Researcher: A tryptophan on a loop stands out at this site on the repressor phrH2, from Halobacteria. The starting design is a 75-residue minibinder.

Target sequence: MTTPALPMVVRRMGTWMETLDERILEHLADEGWATARTMARCPGFETSESRLAERCHVLAHADLIAPLMDCRRADVWELTGRGVRYLRGEVDAESIRPLPKVRPSGAVRPLQW

Starting binder: SSLSEEMNTLVGRILHKGKLEIGTDPKTGKLIIKDPSGEELDVEPLNKYLGKFSPERARRILEAMIYLYAEELEN

What surrounds that tryptophan?

Modeller: Besides W33, the target offers nonpolar L68 and M69, basic R37, R41 and R73, and acidic E78. The binder faces them mainly with helix 3. All the structures and binding effects discussed here are computed, not measured.

Researcher: Each round is compared with the current lead, initially the starting design. What does the swap A64I, in helix 3, do?

Modeller: Predicted affinity falls. The binder's A64 rests against the target's W33 and M69, and with isoleucine the prediction finds no reliable binding arrangement. A branched side chain probably needs more room than this spot allows. Alanine stays.

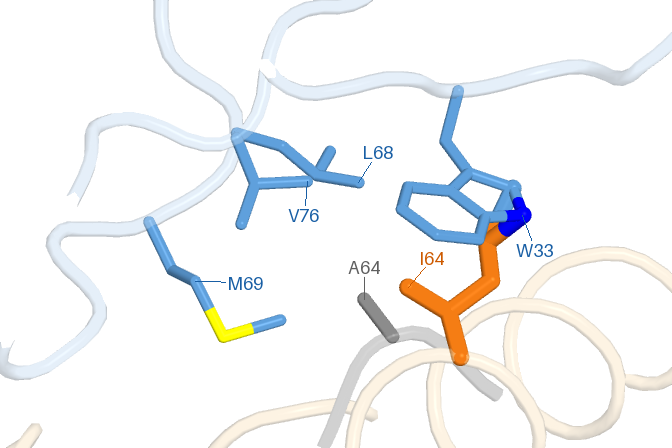
A64I beside target W33, L68, M69 and V76, with the old side chain gray, the new one orange and target residues blue. The close-ups each come from a single predicted structure, whose polar contacts are dashed; the text goes by what most predictions agree on, which may be fewer bonds.

Researcher: And R57G, earlier in that helix?

Modeller: It underperforms in silico and is dropped. The arginine lies against target L68, hydrogen-bonds to its backbone and forms a salt bridge with target E78. The glycine variant cannot be placed with confidence, plausibly because it has no side chain for those contacts and tends to loosen a helix.

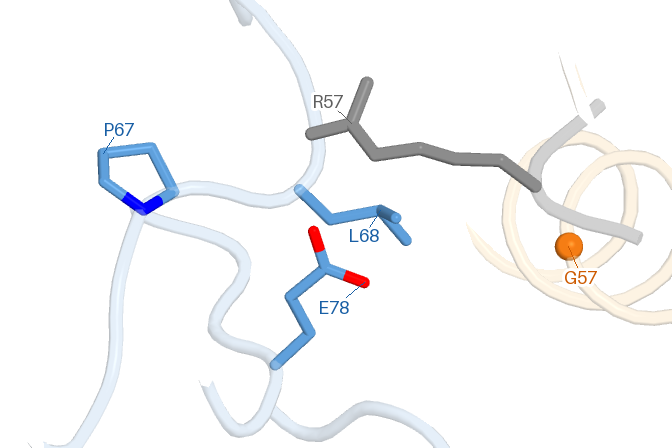
R57G laid onto the earlier design's pose, near target P67, L68 and E78.

Researcher: The binder has its own L68, in helix 3. What about L68F?

Modeller: Predicted affinity is about the same, so leucine remains. It only grazes the target's M69, C71, A74 and V76. Phenylalanine settles against target C71, R73, A74 and V76 and adds a backbone hydrogen bond to R73. The contacts don't explain why that fuller fit brings no gain.

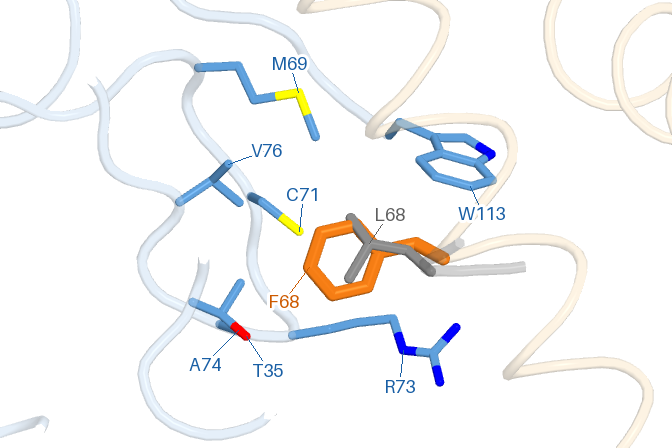
L68F among target M69, C71, R73, A74 and V76.

Researcher: How does A64Y fare?

Modeller: It is expected to be a weaker binder and is set aside. Where alanine fits against target W33 and M69, tyrosine leaves no dependable pose. An aliphatic and an aromatic replacement have now behaved alike, which suggests that size is the obstacle.

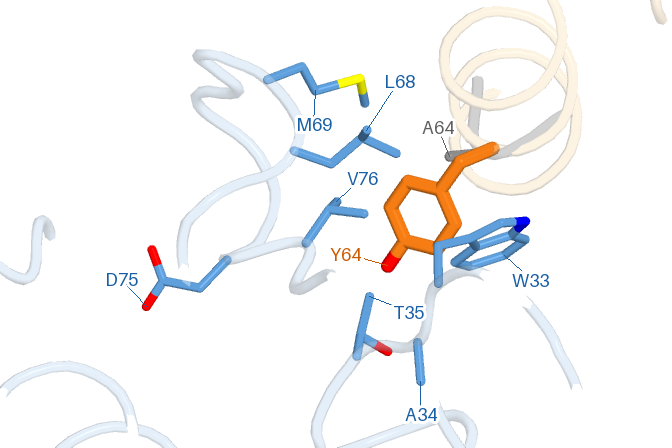
A64Y laid onto the earlier design's pose, near target W33, T35, M69 and V76.

Researcher: What happens with R57K?

Modeller: Predicted affinity rises, and this becomes the current lead. Lysine gives up the hydrogen bond to the backbone of target L68, but still lies along that leucine and pairs with target E78. Together with the glycine result, this suggests that a positive charge on a long aliphatic stem is what matters. Why lysine does better than arginine isn't evident from the contacts.

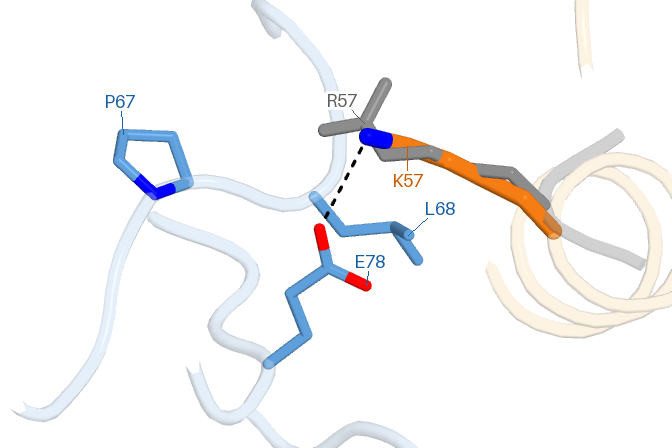
R57K beside target P67, L68 and E78.

Researcher: And Y49K, over in helix 2?

Modeller: Predicted affinity holds level, and the swap isn't kept. Tyrosine just brushes target L111, while lysine has no lasting partner. This position appears to contribute little to the interface.

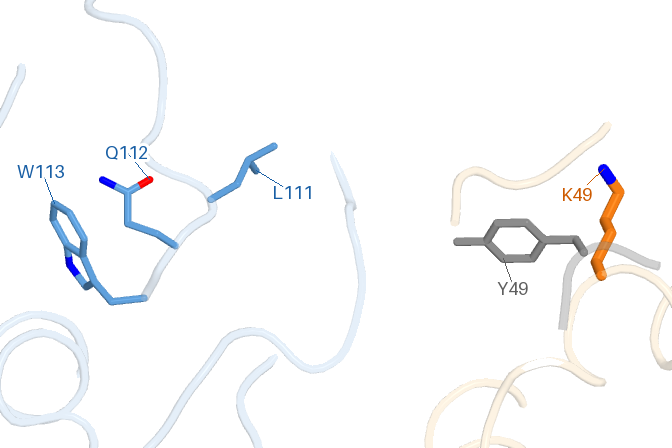
Y49K near target L111, Q112 and W113.

Researcher: What comes of R60H+I61M, neighbours in helix 3?

Modeller: The pair outperforms the current lead in silico, and both swaps carry forward. R60 touched the target's G32 and L68 and formed a salt bridge with E78. Histidine loses that bridge but adds contact with W33. Methionine, like isoleucine, covers target L68 and M69. The binder also shifts, and its E63 gains a hydrogen bond to W33. Closer engagement of the tryptophan may be the benefit, though neither swap can be credited alone.

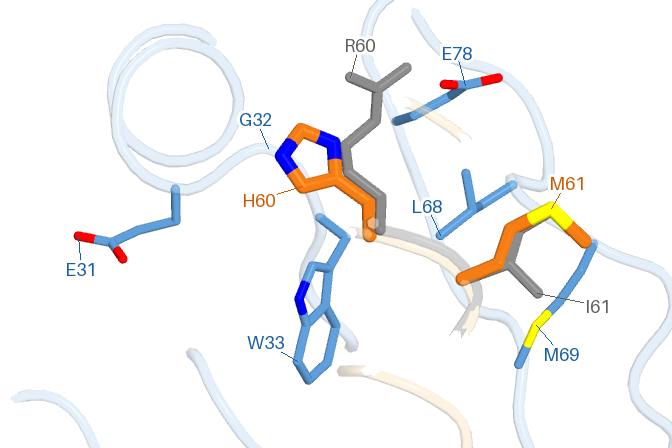
R60H+I61M with target G32, W33, L68, M69 and E78.

Researcher: How about E63N+L68I, in the same helix?

Modeller: Predicted affinity is lower, so neither is kept. Asparagine still touches target W33 but lacks glutamate's hydrogen bond. Isoleucine trades leucine's glancing contacts for packing against target C71 and R73, and binder H60 loses touch with target L68. The missing hydrogen bond is a plausible cause, but this round cannot separate the swaps.

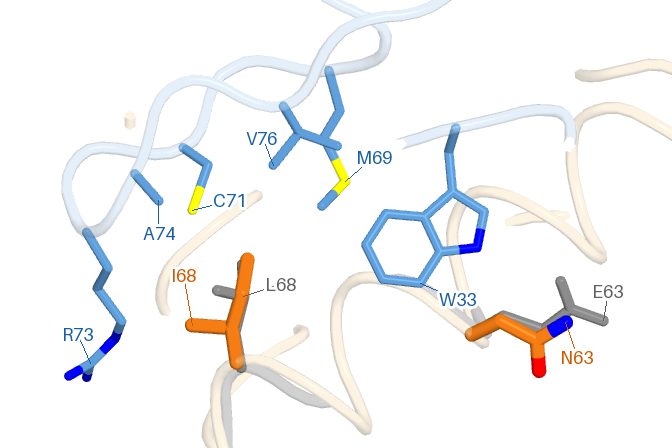
E63N+L68I with target W33, M69, C71 and R73.

Researcher: What does G38D do, in a binder loop?

Modeller: It is expected to be a stronger binder and becomes the current lead. Neither glycine nor aspartate makes a persistent contact with the target. Elsewhere, binder S4 now meets target D70, and binder E5 meets target R72. The effect may be indirect, through the placement of helix 1, but the contacts don't show how.

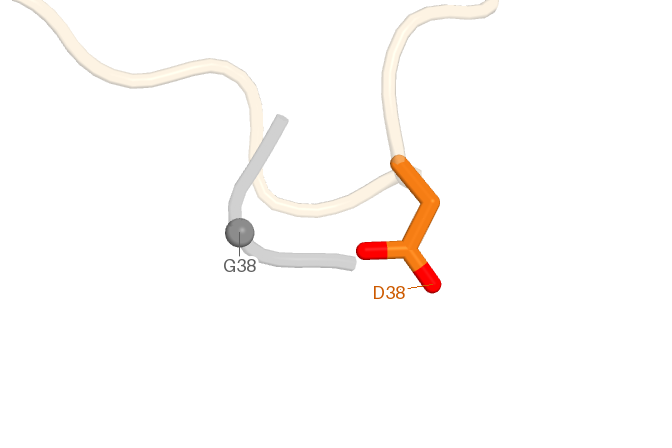
G38D with the old binder laid onto the new pose and no target residue close enough to draw.

Researcher: Back in helix 3, what about Y67L?

Modeller: Predicted affinity falls sharply, and tyrosine stays. Its ring lies against the target's W33 and T38, and it hydrogen-bonds to R41. Leucine keeps only W33. The binder moves, bringing its M65 against target W113 but losing the new S4 and E5 contacts and the salt bridge from its E71 to target R37. That wider rearrangement may account for much of the cost.

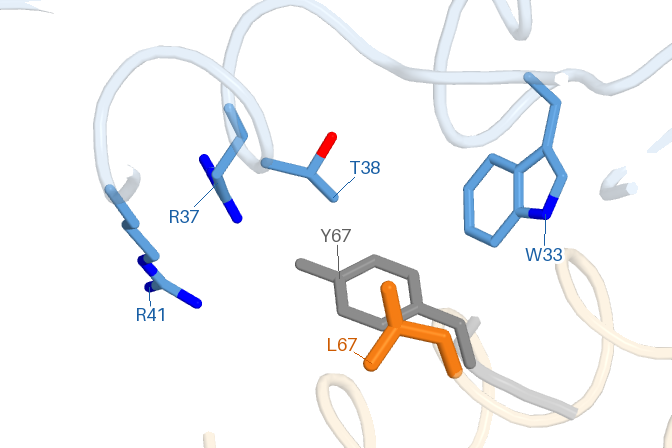
Y67L beside target W33, R37, T38 and R41.

Researcher: And M61N?

Modeller: It underperforms badly in silico and is discarded. Methionine covers the target's L68 and M69, whereas asparagine yields no convincing pose. Isoleucine also packed there, so this patch seems to need a hydrophobic partner. A short polar amide would shed water and get little in return.

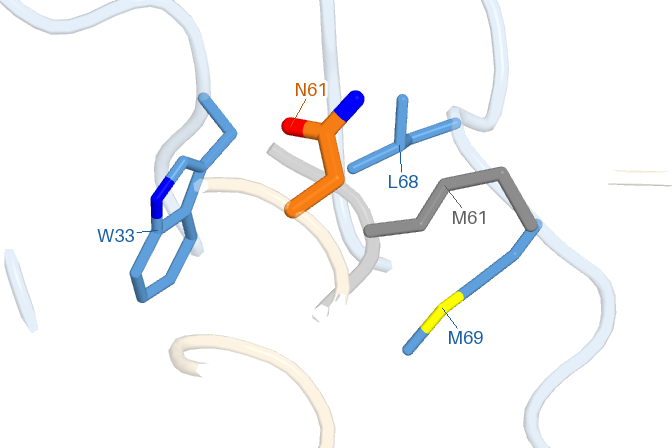
M61N laid onto the earlier design's pose, near target W33, L68 and M69.

Researcher: What is the result of L68D in the binder?

Modeller: Predicted affinity is far lower, so leucine is retained. In place of leucine's light contacts around target M69, C71 and V76, aspartate touches target R73 and hydrogen-bonds to its backbone. The pose shifts, and binder S4 and E5 lose their contacts. Since phenylalanine was tolerated, the likely problem is a charge in largely nonpolar surroundings.

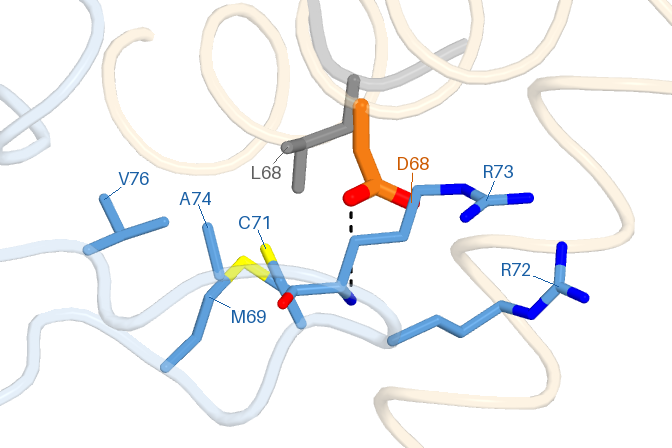
L68D among target M69, C71, R73, A74 and V76.

Researcher: How does E63P turn out?

Modeller: It is expected to be a much weaker binder and goes no further. Glutamate lies against target W33 and hydrogen-bonds to it, while the proline variant has no trustworthy placement. Proline's side chain cannot make that bond, and its lack of a backbone NH probably disrupts helix 3 too.

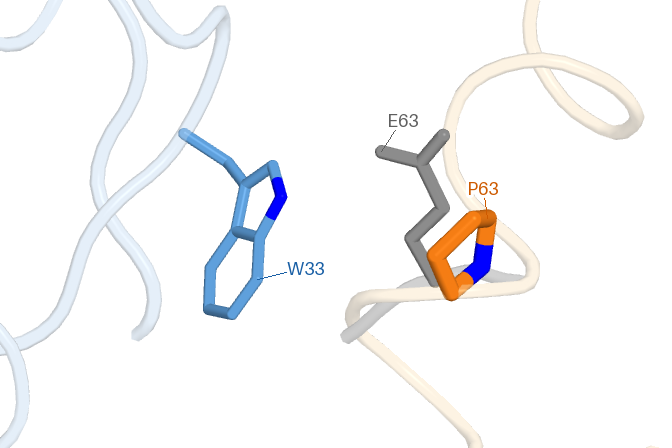
E63P next to target W33.

Researcher: What about N8T, in helix 1?

Modeller: Predicted affinity is higher, and the swap joins the current lead. N8 hydrogen-bonded to target R73 in the starting design but has no stable contact by this stage. Threonine only skims target M69 and R73. Its methyl group may suit the methionine, though such faint contacts explain little.

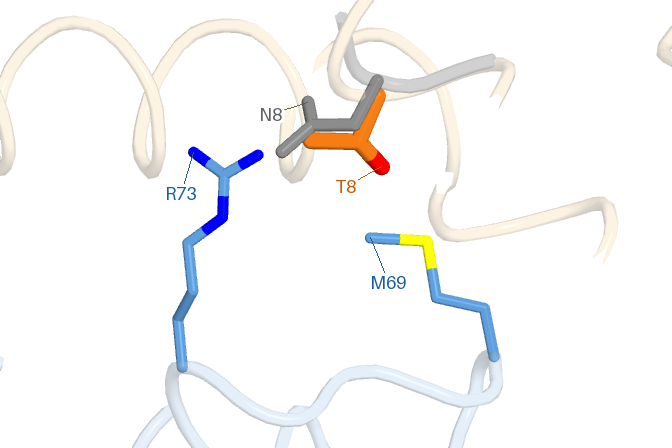
N8T near target M69 and R73.

Researcher: And next door, T9S?

Modeller: Predicted affinity is essentially unchanged, so T9 stays. Serine loses threonine's faint touch on target R73, while binder E74 gains a salt bridge with target R41. An added ion pair need not help, perhaps because water already satisfies exposed charges well.

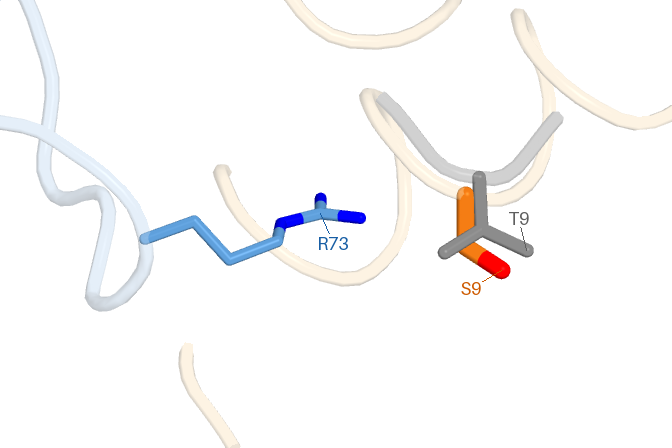
T9S near target R73.

Researcher: What does Y67V do?

Modeller: It roughly matches the current lead in silico and isn't adopted. Tyrosine here touches target W33 and T38, without its earlier hydrogen bond to R41, and valine keeps only W33. Binder E71 goes from a salt bridge with target R37 to simple packing, binder E74 pairs with target R41, and binder E5 leaves target C71.

So the aromatic ring appears dispensable. Leucine also lost T38 and the R37 bridge, so those losses alone can't explain its result. The pose shift with leucine may be the difference, although the two swaps start from different leads.

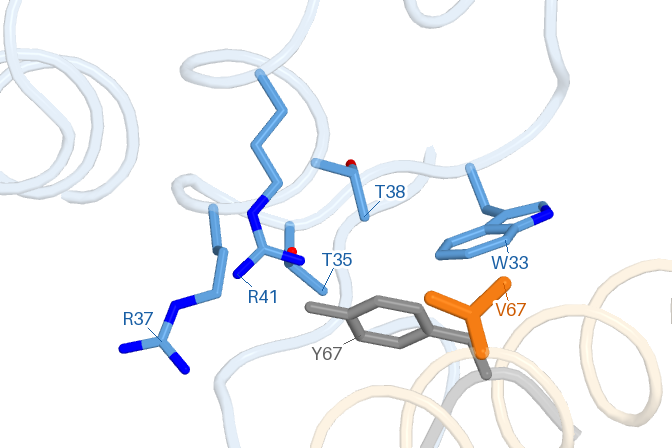
Y67V beside target W33, R37, T38 and R41.

Researcher: What follows from H60I+E63W?

Modeller: Predicted affinity falls steeply, and both are dropped. Isoleucine preserves histidine's contacts with target G32 and W33. The new tryptophan hardly reaches W33, losing glutamate's packing and hydrogen bond, and binder E5 parts from target C71. This fits a role for the glutamate as an acceptor for the indole NH, but H60I may share the blame.

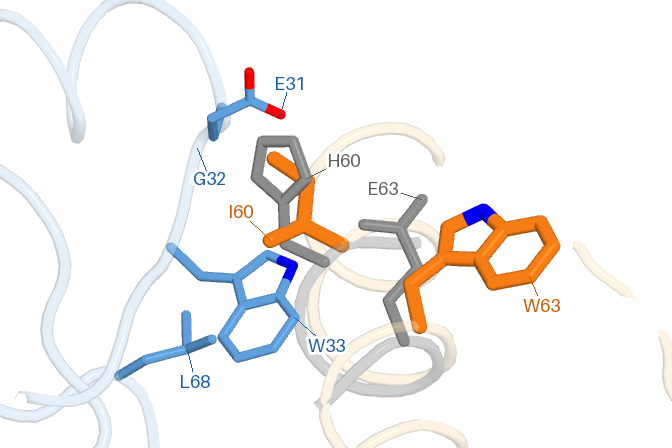
H60I+E63W with target E31, G32, W33 and L68.

Researcher: And S2A, in the loop at the binder's N-terminus?

Modeller: It underperforms in silico, so serine remains. S2 sits against target D70 and hydrogen-bonds to it, while alanine holds no regular contact. The swap removes only a hydroxyl, which suggests that this group helps tether the end of the chain.

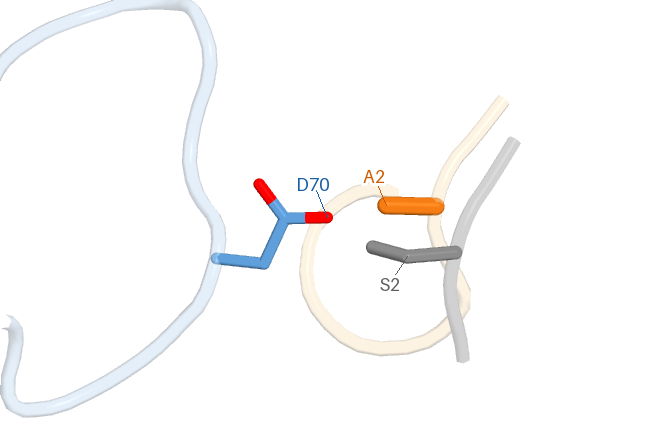
S2A next to target D70.

Researcher: Which design comes out best overall?

Modeller: The one carrying N8T+G38D+R57K+R60H+I61M. Its predicted affinity is far higher than the starting design's, and its interface is modelled with confidence.

Final binder: SSLSEEMTTLVGRILHKGKLEIGTDPKTGKLIIKDPSDEELDVEPLNKYLGKFSPEKARHMLEAMIYLYAEELEN

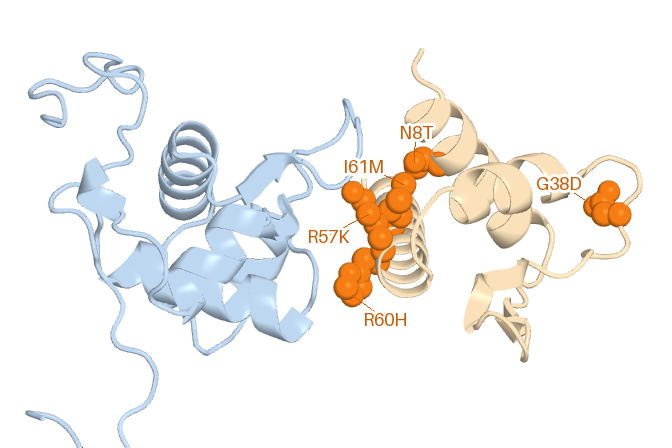
The whole final complex, with the target pale blue, the binder pale orange and side chains that differ from the start as orange spheres.

Researcher: What does this target want from a binder?

Modeller: The predictions favor a helix laid across the target's W33, L68 and M69. On the binder, that means a small A64, hydrophobic M61 and M65, and H60 and E63 against the tryptophan, with the glutamate accepting a hydrogen bond. Complementary charges flank this core: binder K57 meets target E78, and binder E71 meets target R37 and R41. Polar S2, S4 and E5 on the binder hold the target loop from D70 to R72. The roles of S4, E5, M65 and E71 rest on modelled contacts alone.

The predictions also favor T8 and D38 in the binder, for unclear reasons. Its position 68 accepts leucine or phenylalanine, and position 67 accepts tyrosine or valine, though leucine fares poorly there. They argue against bulk at 64, glycine at 57, a short polar residue at 61, proline at 63, a negative charge at 68 and loss of the hydroxyl at 2.